# Sequence changes in a minibinder against a CULT domain-containing protein

The target was a CULT domain-containing protein from Pteriomorphia.

Target sequence: MSASMKAILHQILHYLVLFLSVYTLVHNVHCITEDITDYLLCRKCGHEIARGTDLTSMPSKLAHRQRNDTISGVKDVLIQLFQNPHGLYFEVVTTQEADVQPTGEYSNIQTWFLDYMWQLVACPRCGTHLGWLYSYVGLESQKPKSFIGLILQNLLEDIESQTIIHIPKTYGS

Starting binder sequence: MSERERRELRRRARASLRRQFPGITDEQIDYILEHYEDDILELIAKGIPFEMMPGGDPRPYQEALRRGERQQ

Folding the sequences together gives this model.
């Protein structure tokens, strides 16, 4: 093989190595950036409560209204508006997993979800009431054994809290 | 629970509703206590804040309020 042919092959190999290195770097950066915006936070203290990807659909006929929305980057999340006997309104999202502290005993007194008992849950850091832990007491084997109803008004989407650019407020009167 | 104790808890529940929900009317409080008193007193006995209880259907409460207004 001629010296000129060796130089060409060496140059080709160099560019192939460089291309593969750049491809690997771009791929790693892409994977990292896709994982940055998926939490619902306690609105009062910022504690990470639930991942948007853990949100589930638990429709109830007792909901006053229902809508779908994008929450923490997750499309078609079911949001249900409930009113309790005292006239308070709650926008509820549901999940199998959340970092909340159950408080008090379970109760079967009134429920929005047939055959589920409930227990109040609070933020484990600041104690803010965040919703209810529901536990199944019926006979259907296909029902989730438990889930958590979270009060959306008491949460903050992580995207809203991750502002990288600080824009100073102009104090003009 | 004695009748005396029940009346005292009812007074406490009524005062708590007024404190927690500014603008709640006596008609709304009367509806809550007439339909949910046993439930509220059980929650109080368990130390569970009754104002945050889930469930119930407010539609019968709203209809009862409208009928009360027409009867005045």
């Amino acid at each position: 093989m001629s010296a000129s042919m060796k130089a060409i092959l060496h140059q080709i190999l160099h560019y192939l190595v460089l291309f593969l290195s750049v491809y690997t770097l771009v791929h790693n950066v892409h994977c990292i950036t896709e994982d940055i915006t998926d939490y619902l936070l306690c609105r009062k203290c910022g504690h990470e409560i639930a991942r948007g990807t853990d949100l589930t659909s638990m429709p109830s006929k007792l909901a006053h209204r229902q809508r779908n929305d994008t929450i923490s980057g997750v499309k078609d999340v079911l949001i249900q508006l409930f009113q309790n006997p005292h006239g308070l309104y709650f926008e509820v999202v549901t999940t199998q997993e959340a970092d909340v502290q159950p408080t008090g005993e379970y109760s079967n007194i009134q429920t929005w979800f047939l055959d589920y008992m409930w227990q109040l849950v609070a933020c484990p850091r600041c104690g803010t009431h965040l919703g209810w832990l529901y536990s199944y007491v019926g006979l259907e084997s296909q029902k989730p054994k438990s889930f958590i109803g979270l009060i959306l008004q008491n949460l903050l989407e992580d995207i809203e809290s991750q502002t990288i650019i600080h824009i100073p407020k102009t104090y003009g009167s | 629970m004695s009748e005396r104790e029940r009346r005292e808890l009812r007074r406490r529940a009524r005062a708590s509703l007024r404190r927690q929900f500014p603008g709640i009317t006596d008609e709304q409080i009367d509806y809550i206590l007439e339909h949910y008193e046993d439930d509220i007193l059980e929650l109080i006995a368990k130390g569970i804040p009754f104002e945050m209880m889930p469930g119930g259907d407010p539609r019968p409460y709203q209809e009862a309020l409208r009928r009360g207004e027409r009867q005045q």

All structures were computed, and every shift in binding reflects a model's assessment of the predicted interface rather than a measurement.

## F21V and E51K

Together, F21V and E51K gave a poorer predicted binder than the starting design. Binder Phe21 had rested against target His86 and Leu88, while the binder's Glu51 backbone hydrogen-bonded to target Asn84. The variant could not be placed reliably, leaving the cause unresolved.

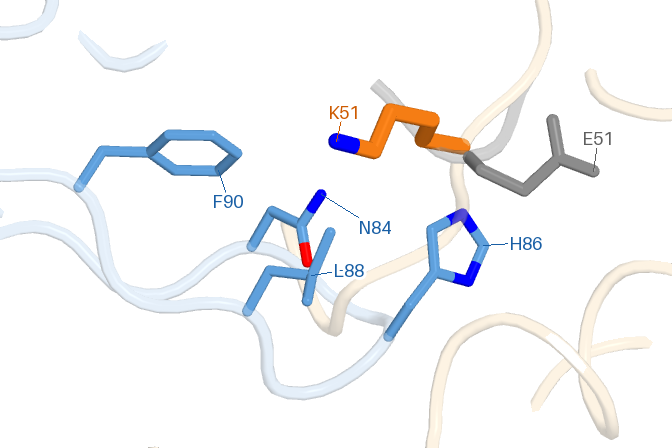
E51K laid onto the earlier pose, with the old side chain gray, the new one orange, and target Asn84, His86, Leu88 and Phe90 blue. Only one of the repeated predictions is pictured each time, with dashes for its possible hydrogen bonds; some don't hold up in repeat predictions, and the text doesn't count them.

## E51A

E51A alone was predicted to be beneficial and gave the new working design. Alanine kept the backbone bond to target Asn84, while binder Met53 and Pro58 gained contacts with target His86 and His64, respectively. Removing a charge near the target's hydrophobic Leu88 may have helped.

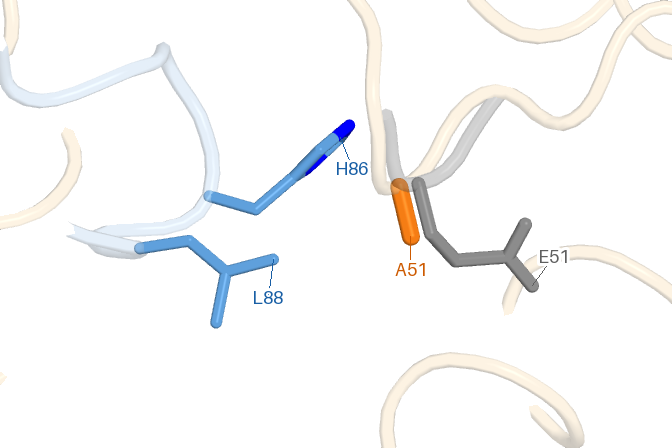
E51A beside target His86 and Leu88.

## S16N and F50M

The predicted effect of S16N with F50M was negative. Binder position 16, in the first helix, made no lasting target contact in either form. Binder Phe50 had lain against target His86 and bonded to it through the backbone, whereas methionine here only grazed target Asn84 and His86. This loop may have loosened, although neither change was isolated.

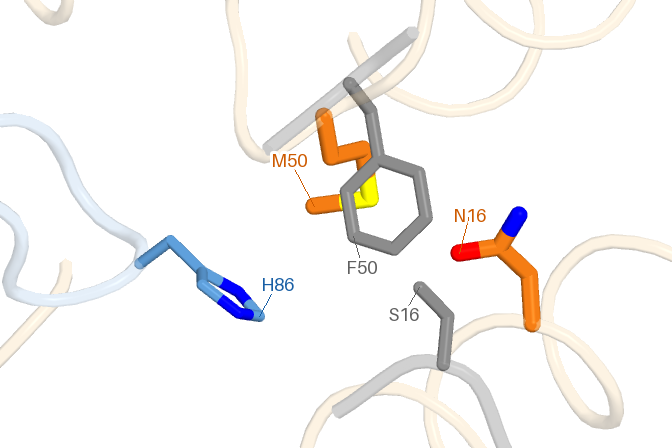
F50M and S16N, shown with target His86.

## M52I and P58D

Combining M52I with P58D was predicted to be strongly deleterious. Binder Met52 had formed a backbone bond to target Trp132, and binder Pro58 had touched target His64 and Gln83. No dependable pose emerged, so a poor fit of branched isoleucine or charged aspartate remained conjecture.

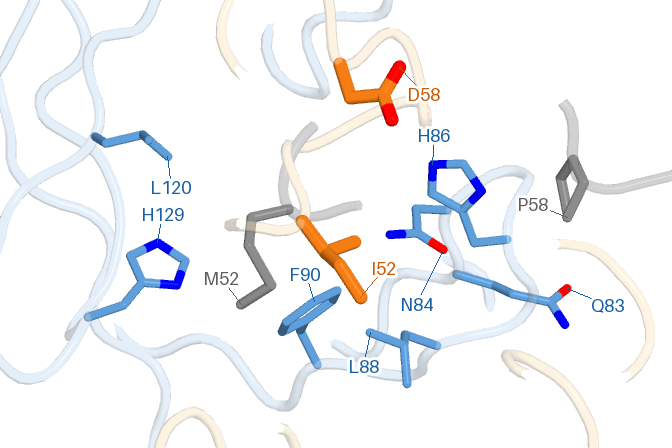
M52I and P58D among target Gln83, Leu88, Phe90, Leu120 and His129.

## G23N and Y36M

G23N with Y36M produced a far better predicted binder, which became the working design. Binder loop position 23 had no stable target contact before or after, and methionine gave up the tyrosine's contacts with target Pro85 and Gln110. Binder Ile40 now met both, leaving target His86, and binder Glu37 hydrogen-bonded to target Gln110. Removing the bulky ring perhaps let these neighbours settle, though G23N may also have contributed.

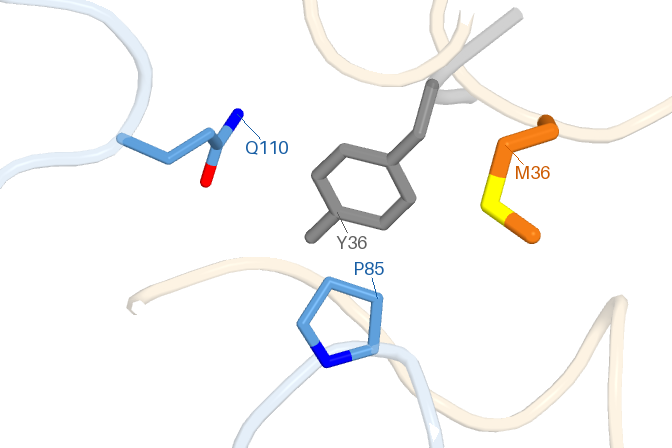
Y36M near target Pro85 and Gln110.

## D39E and F50I

The pair D39E and F50I was predicted to be neutral and was not retained. Glutamate, in the binder's third helix, preserved aspartate's packing against target Ile109 and hydrogen bond to target Gln110. Isoleucine still covered target Pro85 and His86 and added a backbone bond to target Asn84. Gains and losses elsewhere may have cancelled.

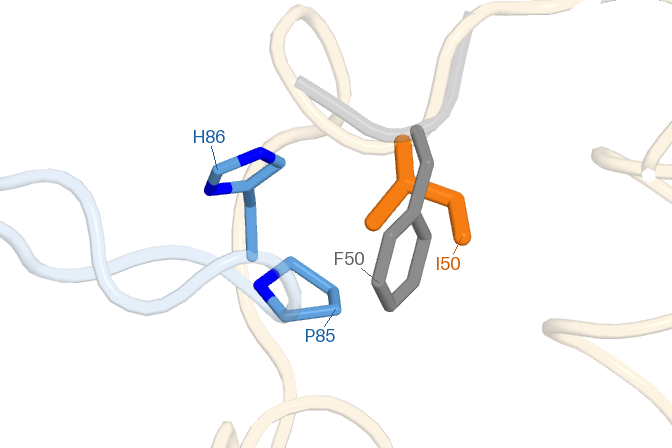
F50I with target Pro85 and His86.

## D39F

D39F had a strongly negative predicted effect. The complex could not be modelled with confidence, but a phenyl ring cannot reproduce a carboxylate's hydrogen bond to target Gln110, a plausible reason for the decline.

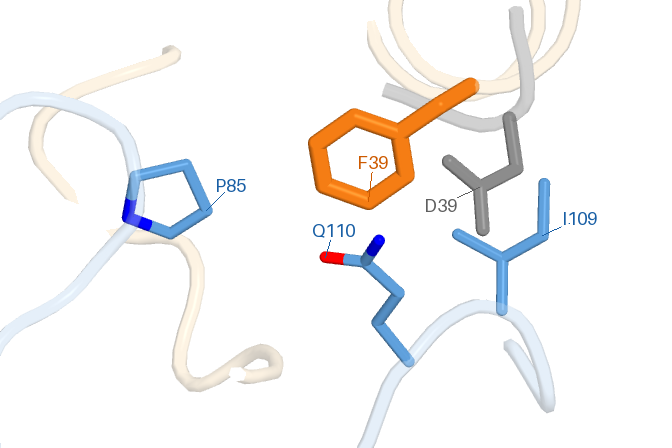
D39F near target Pro85, Ile109 and Gln110.

## F50M and Y61F

F50M with Y61F made a better predicted binder, and both changes were carried forward. Methionine maintained contact with target Pro85 and His86 and gained a backbone bond to target Asn84. In the binder's fourth helix, Phe61 stayed against target His86 without tyrosine's hydrogen bond. Since F50M had accompanied a decline earlier, either its surroundings mattered or the partner changes drove the outcomes.

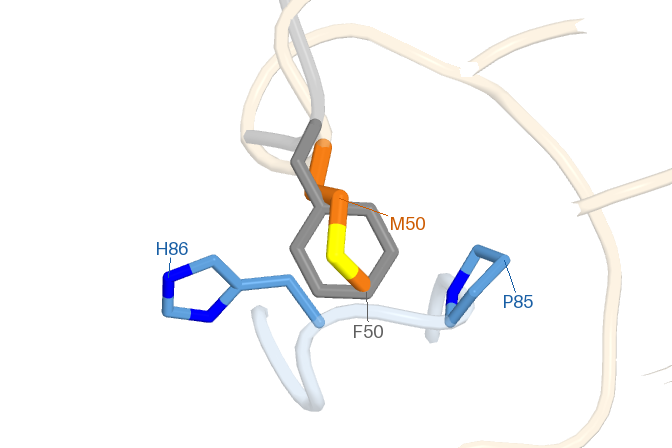
F50M beside target Pro85 and His86.

## L43W and M52Q

L43W with M52Q was predicted to be deleterious. Tryptophan retained leucine's contacts with target Ile109 and Trp118 and added a hydrogen bond to target Ser107. Glutamine, like methionine, met target Leu120 and His129 and bonded through its backbone to target Trp132. These contacts did not explain the decline.

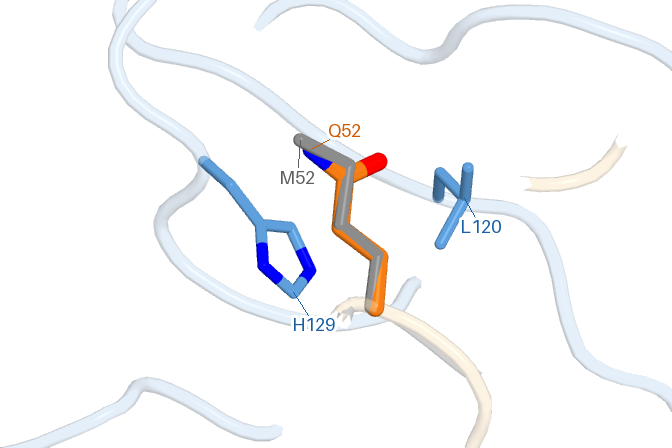
M52Q with target Leu120 and His129.

## D39V and G56L

A much poorer predicted binder resulted from D39V with G56L. Valine still touched target Ile109 and Gln110, but binder positions 37 and 39 both lost their hydrogen bonds to that glutamine, and binder Ile40 lost its packing there. Leucine kept glycine's backbone bond to target Gln110 and reached target Leu62. Disrupted polar contacts were a plausible cause, as was the loss of a flexible loop glycine.

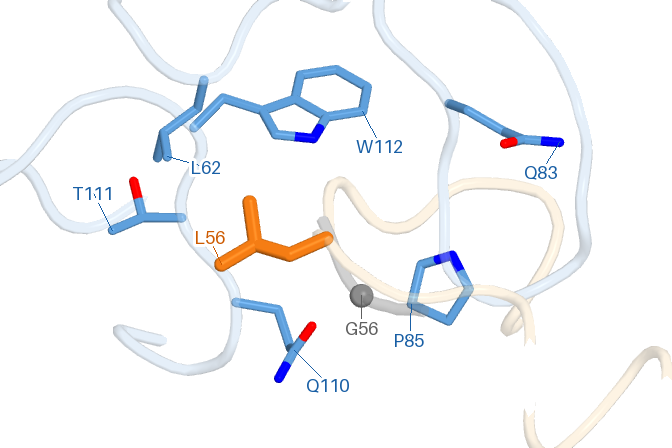
G56L among target Leu62, Gln83, Gln110 and Trp112.

## M52Q

On its own, M52Q was predicted to be neutral, and the working design kept methionine. The contacts with target Leu120, His129 and Trp132 all persisted. This implicated L43W in the earlier paired decline, perhaps because tryptophan was too bulky.

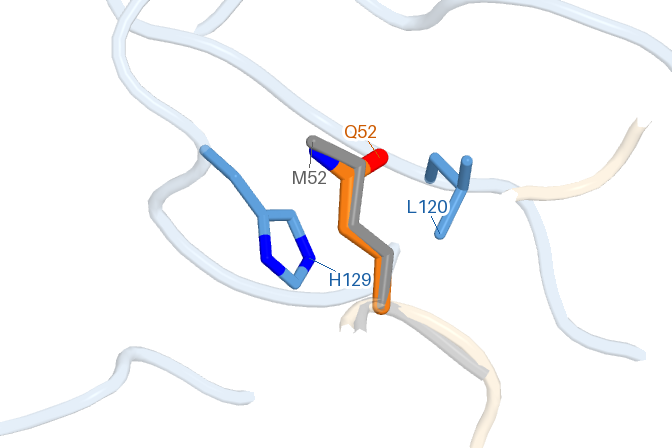
M52Q beside target Leu120 and His129.

## A51Y and G56K

The predicted effect of A51Y with G56K was negligible, and neither was adopted. Tyrosine lost the backbone bond to target Asn84 and only brushed the surrounding surface, while lysine preserved the backbone bond to target Gln110. New hydrogen bonds from binder Gly55 to target Trp112 and binder Gln62 to target His86 may have compensated.

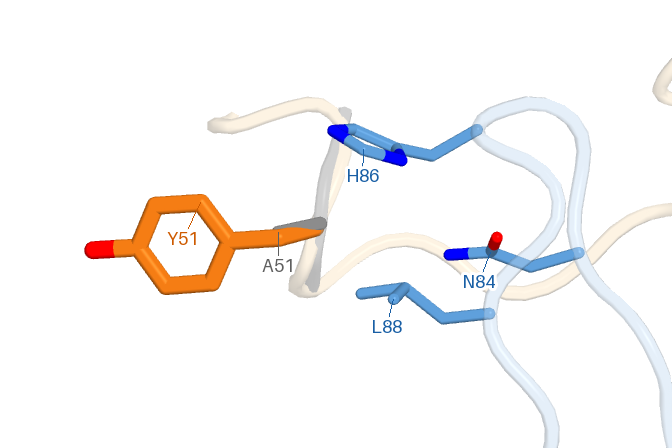
A51Y near target Asn84, His86 and Leu88.

## L43I and P54W

For L43I with P54W, the predicted effect was strongly negative. Binder Pro54 had nestled among target Trp112, Trp118 and Trp132, and binder Leu43 against target Ile109 and Trp118. An aromatic pocket suited to proline probably could not hold tryptophan, but no reliable pose supported this, and L43I may have shared responsibility.

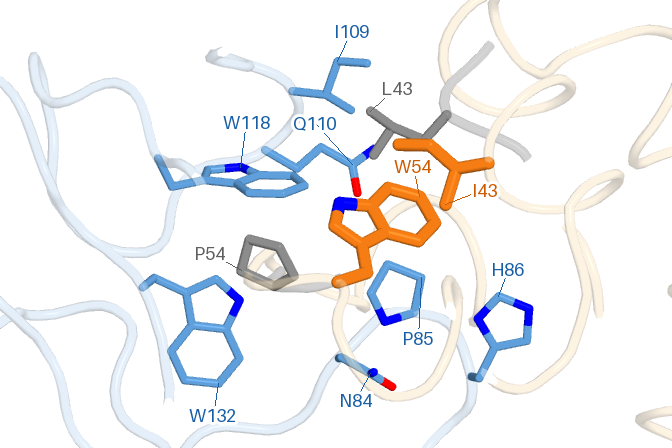
P54W and L43I with target Ile109, Gln110, Trp118 and Trp132.

## A51M and P58Y

A51M with P58Y gave a comparable predicted binder, leaving the working design unchanged. Methionine kept the backbone bond to target Asn84 and added packing against target His86 and Leu88. Tyrosine extended proline's contact with target Gln83 to target Pro85 and Gly87. The broader contact brought no evident advantage.

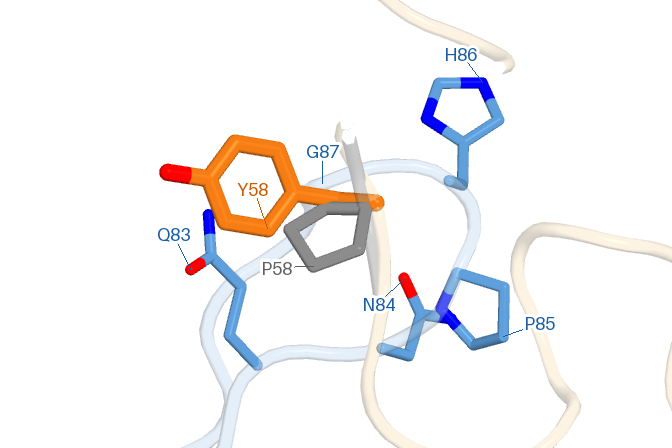
P58Y beside target Gln83, Pro85 and Gly87.

## D39E

D39E alone was predicted to be neutral and was not kept. Glutamate reproduced the packing against target Ile109 and Gln110 and the hydrogen bond to the latter, suggesting that the carboxylate mattered more than side-chain length.

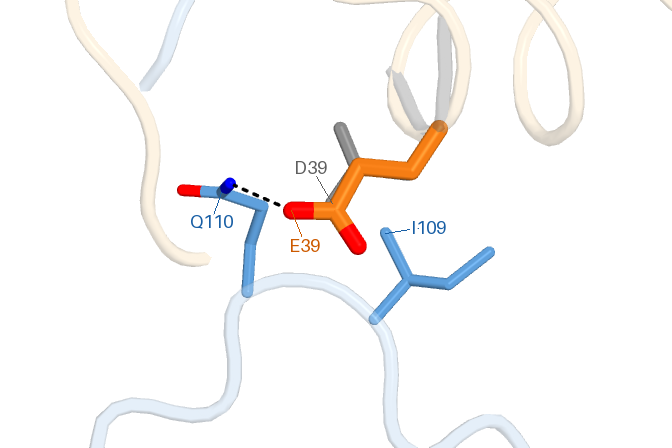
D39E with target Ile109 and Gln110.

## G23N, Y36M, F50M, E51A and Y61F together

The best design carried these five changes and was a far better predicted binder than the start, with a confidently modelled interface.

Final sequence: MSERERRELRRRARASLRRQFPNITDEQIDYILEHMEDDILELIAKGIPMAMMPGGDPRPFQEALRRGERQQ

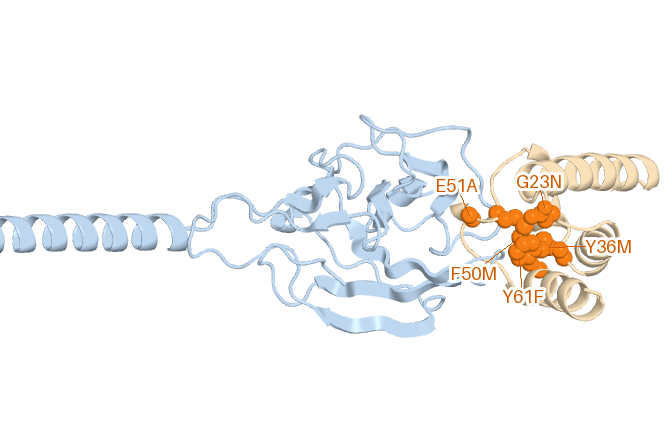
The final complex, with the target pale blue, the binder pale orange and the changed side chains as orange spheres.

The predictions favored a binder loop at positions 50–56 whose backbone bonded to target Asn84, Gln110 and Trp132, with a compact Pro54 among the target's tryptophans. Within that loop, hydrophobic residues suited position 50, uncharged residues suited 51, and either methionine or glutamine served at 52. Elsewhere on the binder, they favored an acidic residue at 39 and Glu37 bonding to target Gln110, with aliphatic Ile40 and Leu43 packed nearby. Binder Met36 with Asn23, and Phe61 with Met50, were supported only as pairs.

The predictions argued against hydrophobic residues at binder position 39 and, less directly, tryptophan at 43 or 54. The pairs F21V with E51K and M52I with P58D were also disfavored.